# Editing a minibinder against UPF0260 protein BruAb1_1472

The target was UPF0260 protein BruAb1_1472 from Brucella abortus biovar 1.

Target sequence: MTDKPFWQTKNLNQLTRSEWESLCDGCGQCCLHKLQDEDTDEIYWTSVACTLLNPETCQCRDYPNRKKTVPDCIFLTPEIVDEVDWLPVTCAYRLVAEGSDLYWWHPLVSGSPETVHEAGISVRGKVTAFDHDMQDDDDYLDHMVTPDKIAR

Starting binder: QPNRFNFHVVSLLAYFLYKEEMREAEEEDPELFAFFRANKDDPEVRARERAVKRRLRAKGKQRLAALRAAQQ

Predicted starting complex, target first:
């Protein structure tokens, strides 16, 4: 009998910092800007990335100091995961909060950081601009995408 | 390293009306839009294109306001 991994046995509130950080699949989707329609409140995704996102690795260029450069960056918490409905449907934090298992391409399952990219889940090759290229909020509309195009 | 990005509040209806204005403007002056595409690396041409787009976005918002007023 083998021990079950932490993502099958623990709630998000029970994770160590190391477990919490390892749960991120590296998809980069949360580092894309979102739009909210003023009339319907619906959330739409864009292909515009945070200035700190490396679009090849899909990792933050300066994770430890990110709030210094991007004061609006917020840490995802178990409470936020429960409160919001705009996390990607493939996000490991969302899956664990829902009691679901991780996908085969997740680095913790596959043993490789490349499988999230090979499966078409990450934003690698899908970023069309950075927020430092935008001059006003209307500029983001030219980069609006559907969620399936981000995850494919 | 999960993050929460800022949300930008926008009007999709105004945006679609702006795209219609863009299509109509290109139909009226296809040589100007071809000039913008051919010279997109020139900062002065990019600034001119931005000014045209800003005017058309304002028109889209104006059309939306007119449509909403007519519905009341």

All structures and changes in binding described here were computed, not measured.

## V9->D + L12->I

Predicted binding deteriorated after V9->D + L12->I. Binder V9 had rested against target E38, and binder L12 against target D37, Y44 and M144. The variant could not be placed reliably, but aspartate may have repelled E38, or isoleucine's branch near the backbone may have fitted poorly. The starting binder remained the baseline.

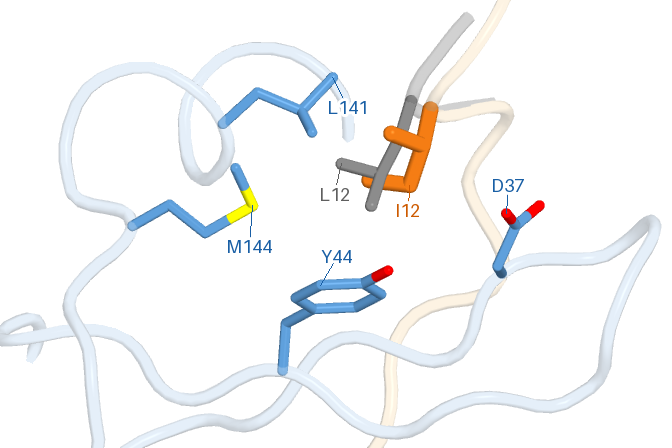
L12->I near target D37, Y44 and M144, with the old side chain gray, the new one orange and target residues blue. Here and below, any dashes link polar atoms that lie close in one sampled model; the description keeps to bonds found in a majority of the models.

## P2->L + F7->L + Y15->M

With these edits, the binder was predicted to hold the target less firmly. Binder P2 had lacked steady contacts, but F7 had met target K34, I43 and W86, and binder Y15 had hydrogen-bonded to target D142 and the L141 backbone. The new contacts were uncertain, though losing two rings and a hydroxyl plausibly cost packing and hydrogen bonds.

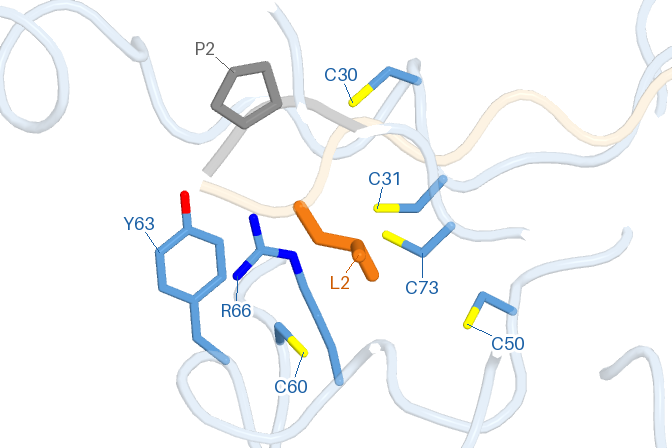
P2->L with target C30, C31, C60 and Y63.

## Q1->V + N6->K + R57->H

Once these edits were in the sequence, computed affinity was about unchanged, and the baseline stayed. Binder Q1 and N6 had made little contact, whereas R57 had formed salt bridges with target D136, D139 and D142. Without a dependable pose, the tolerance for losing that arginine went unexplained.

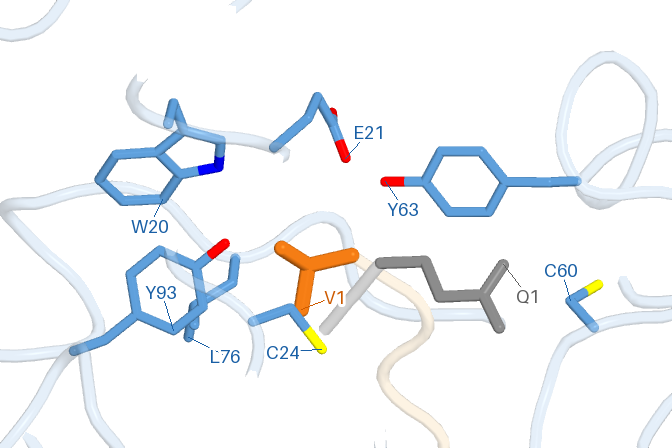
Q1->V with target W20, C60 and Y63.

## P2->L + H8->Y

Versus the baseline, this variant was predicted to be the weaker binder. On the binder's strand, H8 had hydrogen-bonded to target H33 and D137 while nestling against L35 and Y140. Tyrosine may have been too bulky there, although its placement was unclear and P2->L could also have contributed.

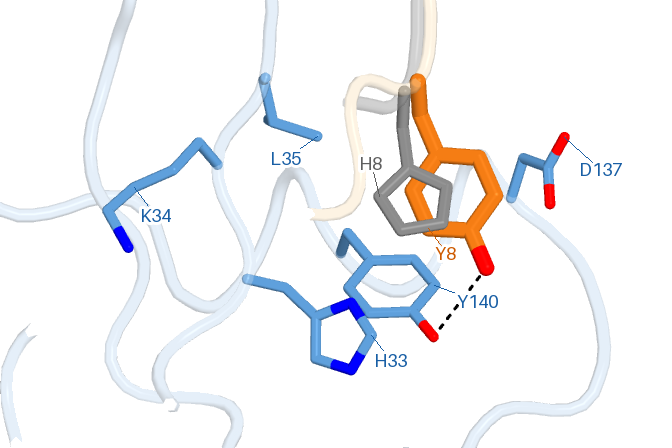
H8->Y with target H33, L35, D137 and Y140.

## P2->M + K61->R

Modelled binding deteriorated after P2->M + K61->R. K61, on the binder's third helix, had formed a salt bridge with target D138. Arginine kept the charge and binder P2 had no steady contact to lose, so the old contacts offered no explanation, and the new ones were unresolved.

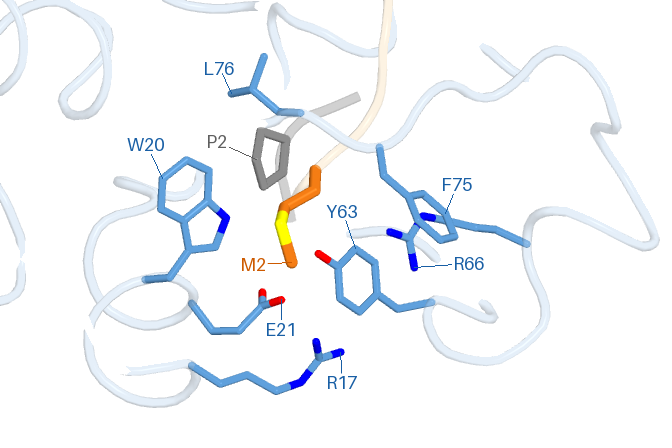
P2->M with target W20, F75 and L76.

## P2->L + H8->Y + V10->I

With these edits, the binder held the target less firmly in the prediction. Binder V10 had lain against target L35 and L141, its backbone paired with Q36 and E38. No trustworthy pose emerged, and the larger isoleucine did not rescue the P2->L + H8->Y combination.

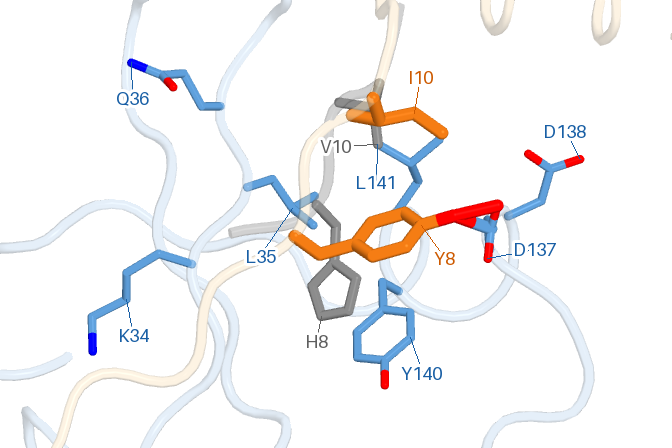
H8->Y + V10->I with target L35, Y140 and L141.

## R4->F + H8->I + K61->Y

Once these edits were in place, predicted affinity was higher, and the variant became the baseline. Binder R4 had only grazed the target, whereas F4 packed against target I74, L76, I80 and W86 and made a backbone hydrogen bond with I74. Binder I8 gave up histidine's side-chain hydrogen bonds but kept the strand pairing and the packing against target H33, L35, D137 and Y140. Binder Y61 exchanged the salt bridge to target D138 for a hydrogen bond and packing. Burying more nonpolar surface may have helped, but no edit could be credited alone.

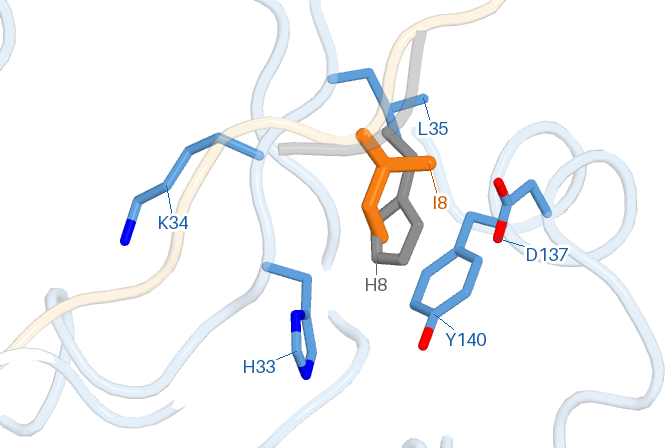
H8->I with target H33, L35, D137 and Y140.

## Q1->W + I8->F

Against the new baseline, this variant was expected to be a far weaker binder. Binder Q1 had touched target Q59, C60 and Y63, hydrogen-bonding to the C60 backbone. The new arrangement was uncertain, but tryptophan may have disrupted that contact, and phenylalanine may have crowded target L35 and Y140.

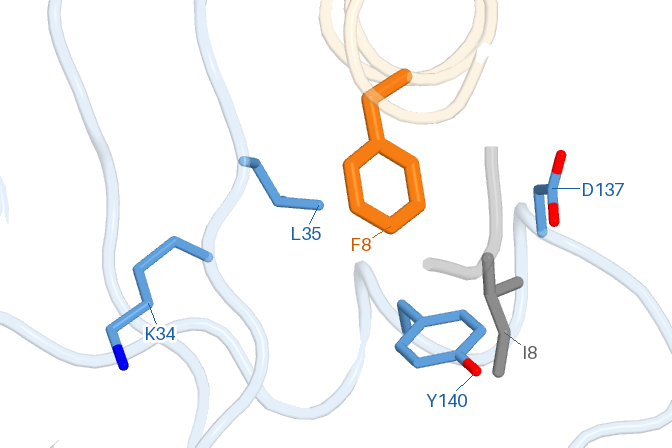
I8->F with target L35, D137 and Y140, the old binder laid onto the new pose.

## F4->I + V9->T + Y15->V

Predicted binding deteriorated sharply after these edits. Binder F4 had covered the nonpolar patch around target I74, and binder V9 had adjoined target E38. Valine at binder position 15 could not reproduce tyrosine's hydrogen bonds to target L141 and D142. That loss was a plausible cause, though the accompanying edits and an unreliable pose left it unproven.

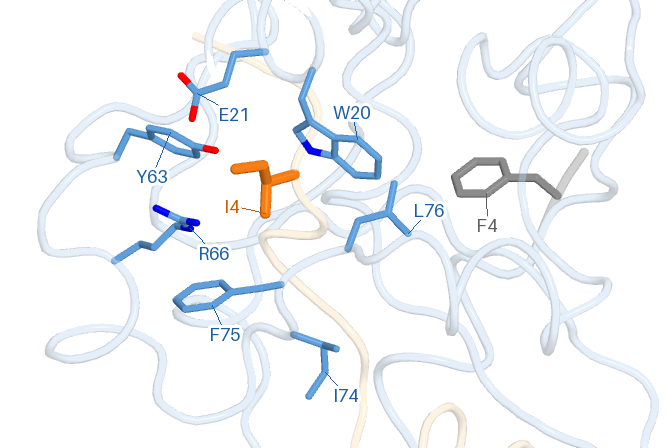
F4->I with target I74, F75 and L76, the old binder laid onto the new pose.

## F5->P + I8->H

With F5->P + I8->H, the binder was modelled as holding the target less firmly. Binder F5 had contacted a patch including target C31, C50, V70 and C73. Proline removed the aromatic ring and constrained the loop, while histidine restored polarity beside target L35. Either might have mattered, and neither could be located with confidence.

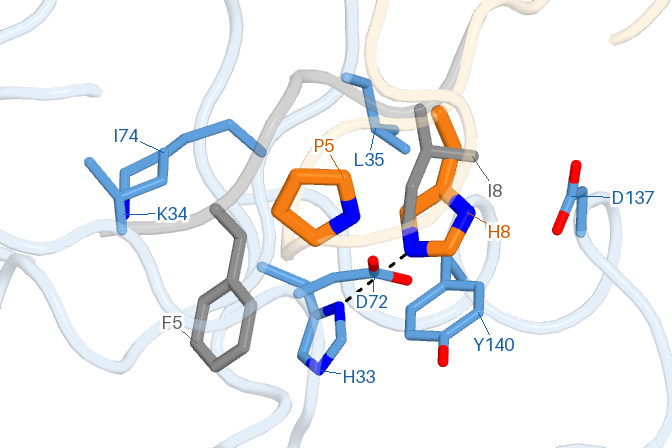
F5->P + I8->H with target H33, L35, D72 and Y140.

## F4->N + Y61->K

Once these edits were made, expected affinity was essentially unchanged, so they were not kept. Binder N4 touched only target D72, abandoning the nonpolar patch, while binder K61 regained its salt bridge with target D138. Binder P2 also shifted onto target I74 and F75. Gains may have offset losses, or F4 may have mattered less than its contacts suggested.

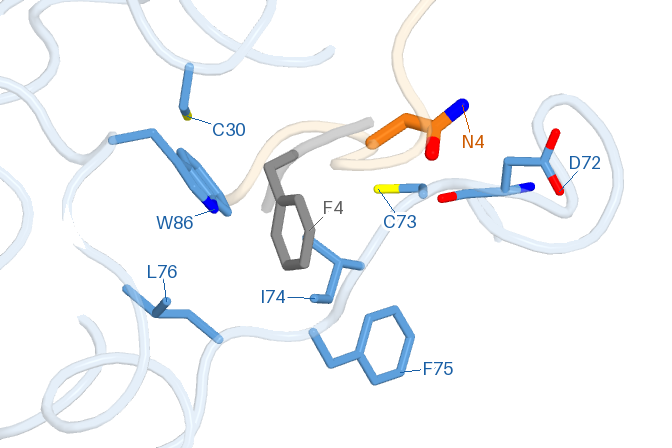
F4->N with target D72, I74, L76 and W86.

## F7->I + V10->Y

Versus the baseline, this variant was predicted to be much the weaker binder. Binder F7 had leaned on target K34, Q36, I43 and W86, and binder V10 on target L35 and L141. Although the pose was unsettled, isoleucine may have underfilled the first site, while tyrosine may have overfilled the second and disturbed strand pairing.

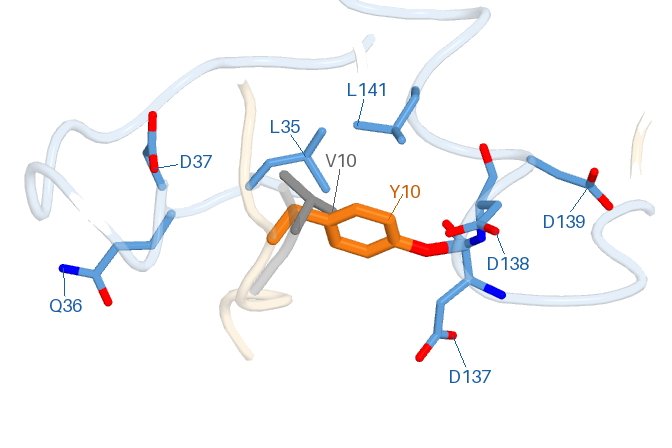
V10->Y with target L35, Q36 and L141.

## I8->Y + L12->I

Computed binding deteriorated greatly after I8->Y + L12->I. Both replacements had appeared in earlier unfavorable variants. No reliable structure separated their effects, but the pattern suggested that a large ring suited the site at target L35 and Y140 poorly, or that leucine's shape mattered beside target Y44 and M144.

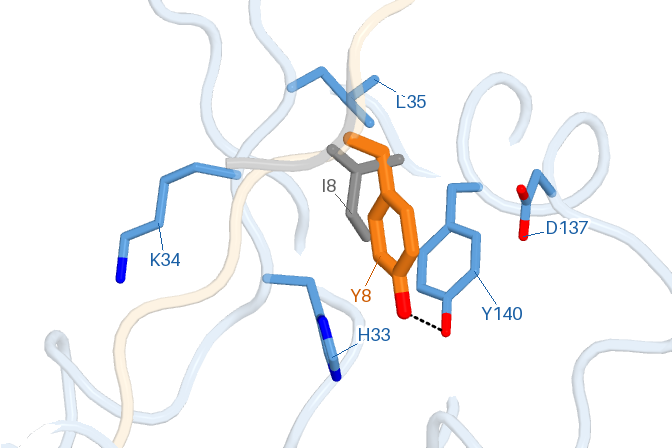
I8->Y with target H33, L35 and Y140.

## Q1->L + V9->S

With Q1->L + V9->S, the binder was predicted to hold the target about as firmly, and the baseline stood. Binder L1 lost the hydrogen bond to target C60 but kept glutamine's neighbors and added target C31. Binder S9 only brushed target Q36 and E38, suggesting that valine's packing was dispensable or compensated elsewhere.

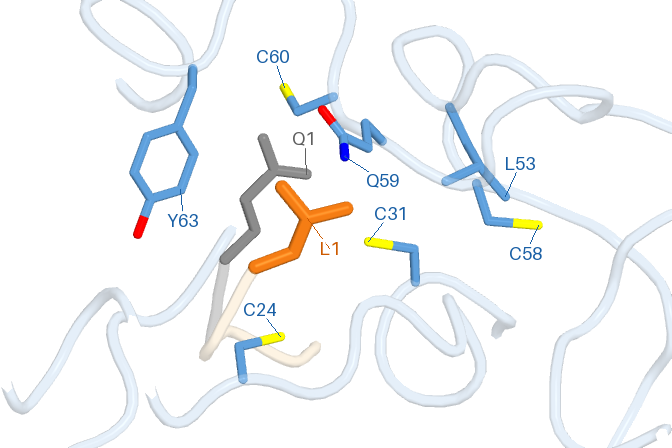
Q1->L with target C31, Q59, C60 and Y63.

## R54->K + Y61->K

Once these lysines were in the sequence, modelled affinity was higher, and both were carried forward. Binder R54 had formed a salt bridge with target D136, whereas K54 found no steady partner. Binder K61 restored the salt bridge to target D138. Lysine suited that acidic neighbor, but Y61->K had also appeared in a neutral variant, so the contacts did not fully explain the gain.

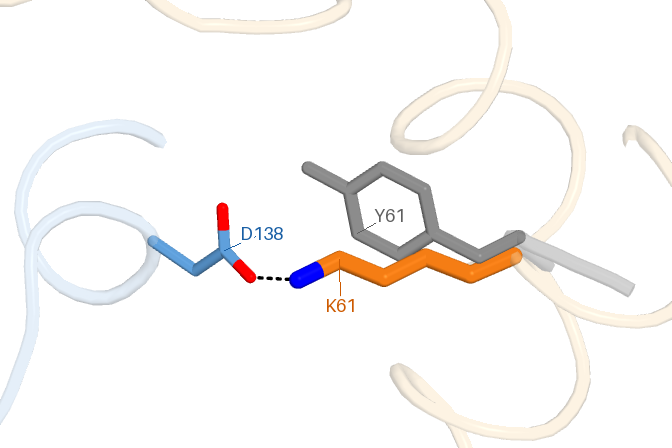
Y61->K with target D138.

## F4->R + R50->Y

Versus the baseline, this variant was predicted to be a far stronger binder, and both edits were kept. Binder R4 traded phenylalanine's nonpolar contacts for a salt bridge with target E83. The surrounding loop rearranged: binder F5 now met target I74 and I80, and binder Q1 left target Q59 and C60 for D41. Binder Y50 stayed against target Q135 and replaced arginine's salt bridge to D139 with a hydrogen bond and packing. The loop may have gained a charge pair while keeping the nonpolar patch covered, though neither edit was tested alone.

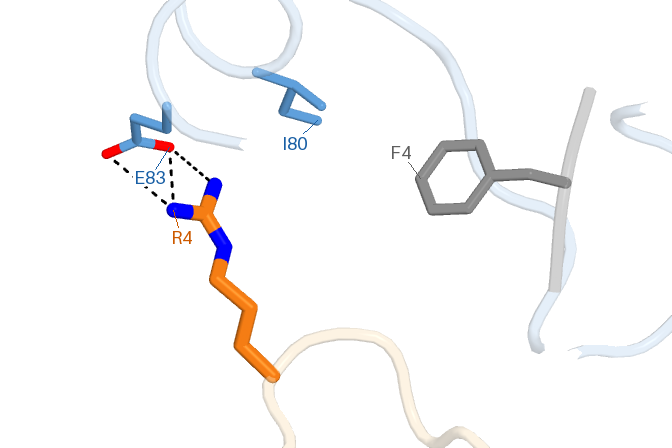
F4->R with target I80 and E83, the old binder laid onto the new pose.

## The resulting design

That last variant was the best overall, with predicted binding far better than at the start. Positions 4 and 61 had returned to their starting residues, leaving H8->I + R50->Y + R54->K as the net change.

Final binder: QPNRFNFIVVSLLAYFLYKEEMREAEEEDPELFAFFRANKDDPEVRAREYAVKKRLRAKGKQRLAALRAAQQ

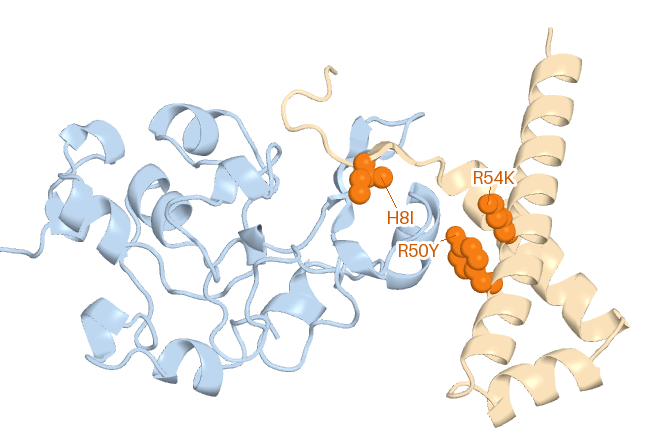
The whole final complex, with the target pale blue, the binder pale orange and side chains that differ from the start as orange spheres.

## What this target wants from a binder

The predictions favored a binder strand at positions 8 to 10, paired with the backbone of target Q36 and E38. Compact, nonpolar I8 and V10 covered target L35, Y140 and L141. Around the strand, the favored binder had aromatic F5 and F7 against target I74 and W86, L12 against target Y44 and M144, and Y15 hydrogen-bonded to target L141 and D142.

Acidic target residues were matched by positive or hydrogen-bonding binder side chains: R4 with target E83, Y50 with target D139, R57 with target D142, K61 with target D138, and R68 with target E38 and D39. Not every salt bridge appeared necessary, since variants tolerated replacing binder R54 or R57.

The predictions argued against large rings at binder positions 8 and 10, aspartate at 9, isoleucine at 12, and replacing P2, F5, F7 or Y15. Because every variant combined edits, these remained inferred preferences.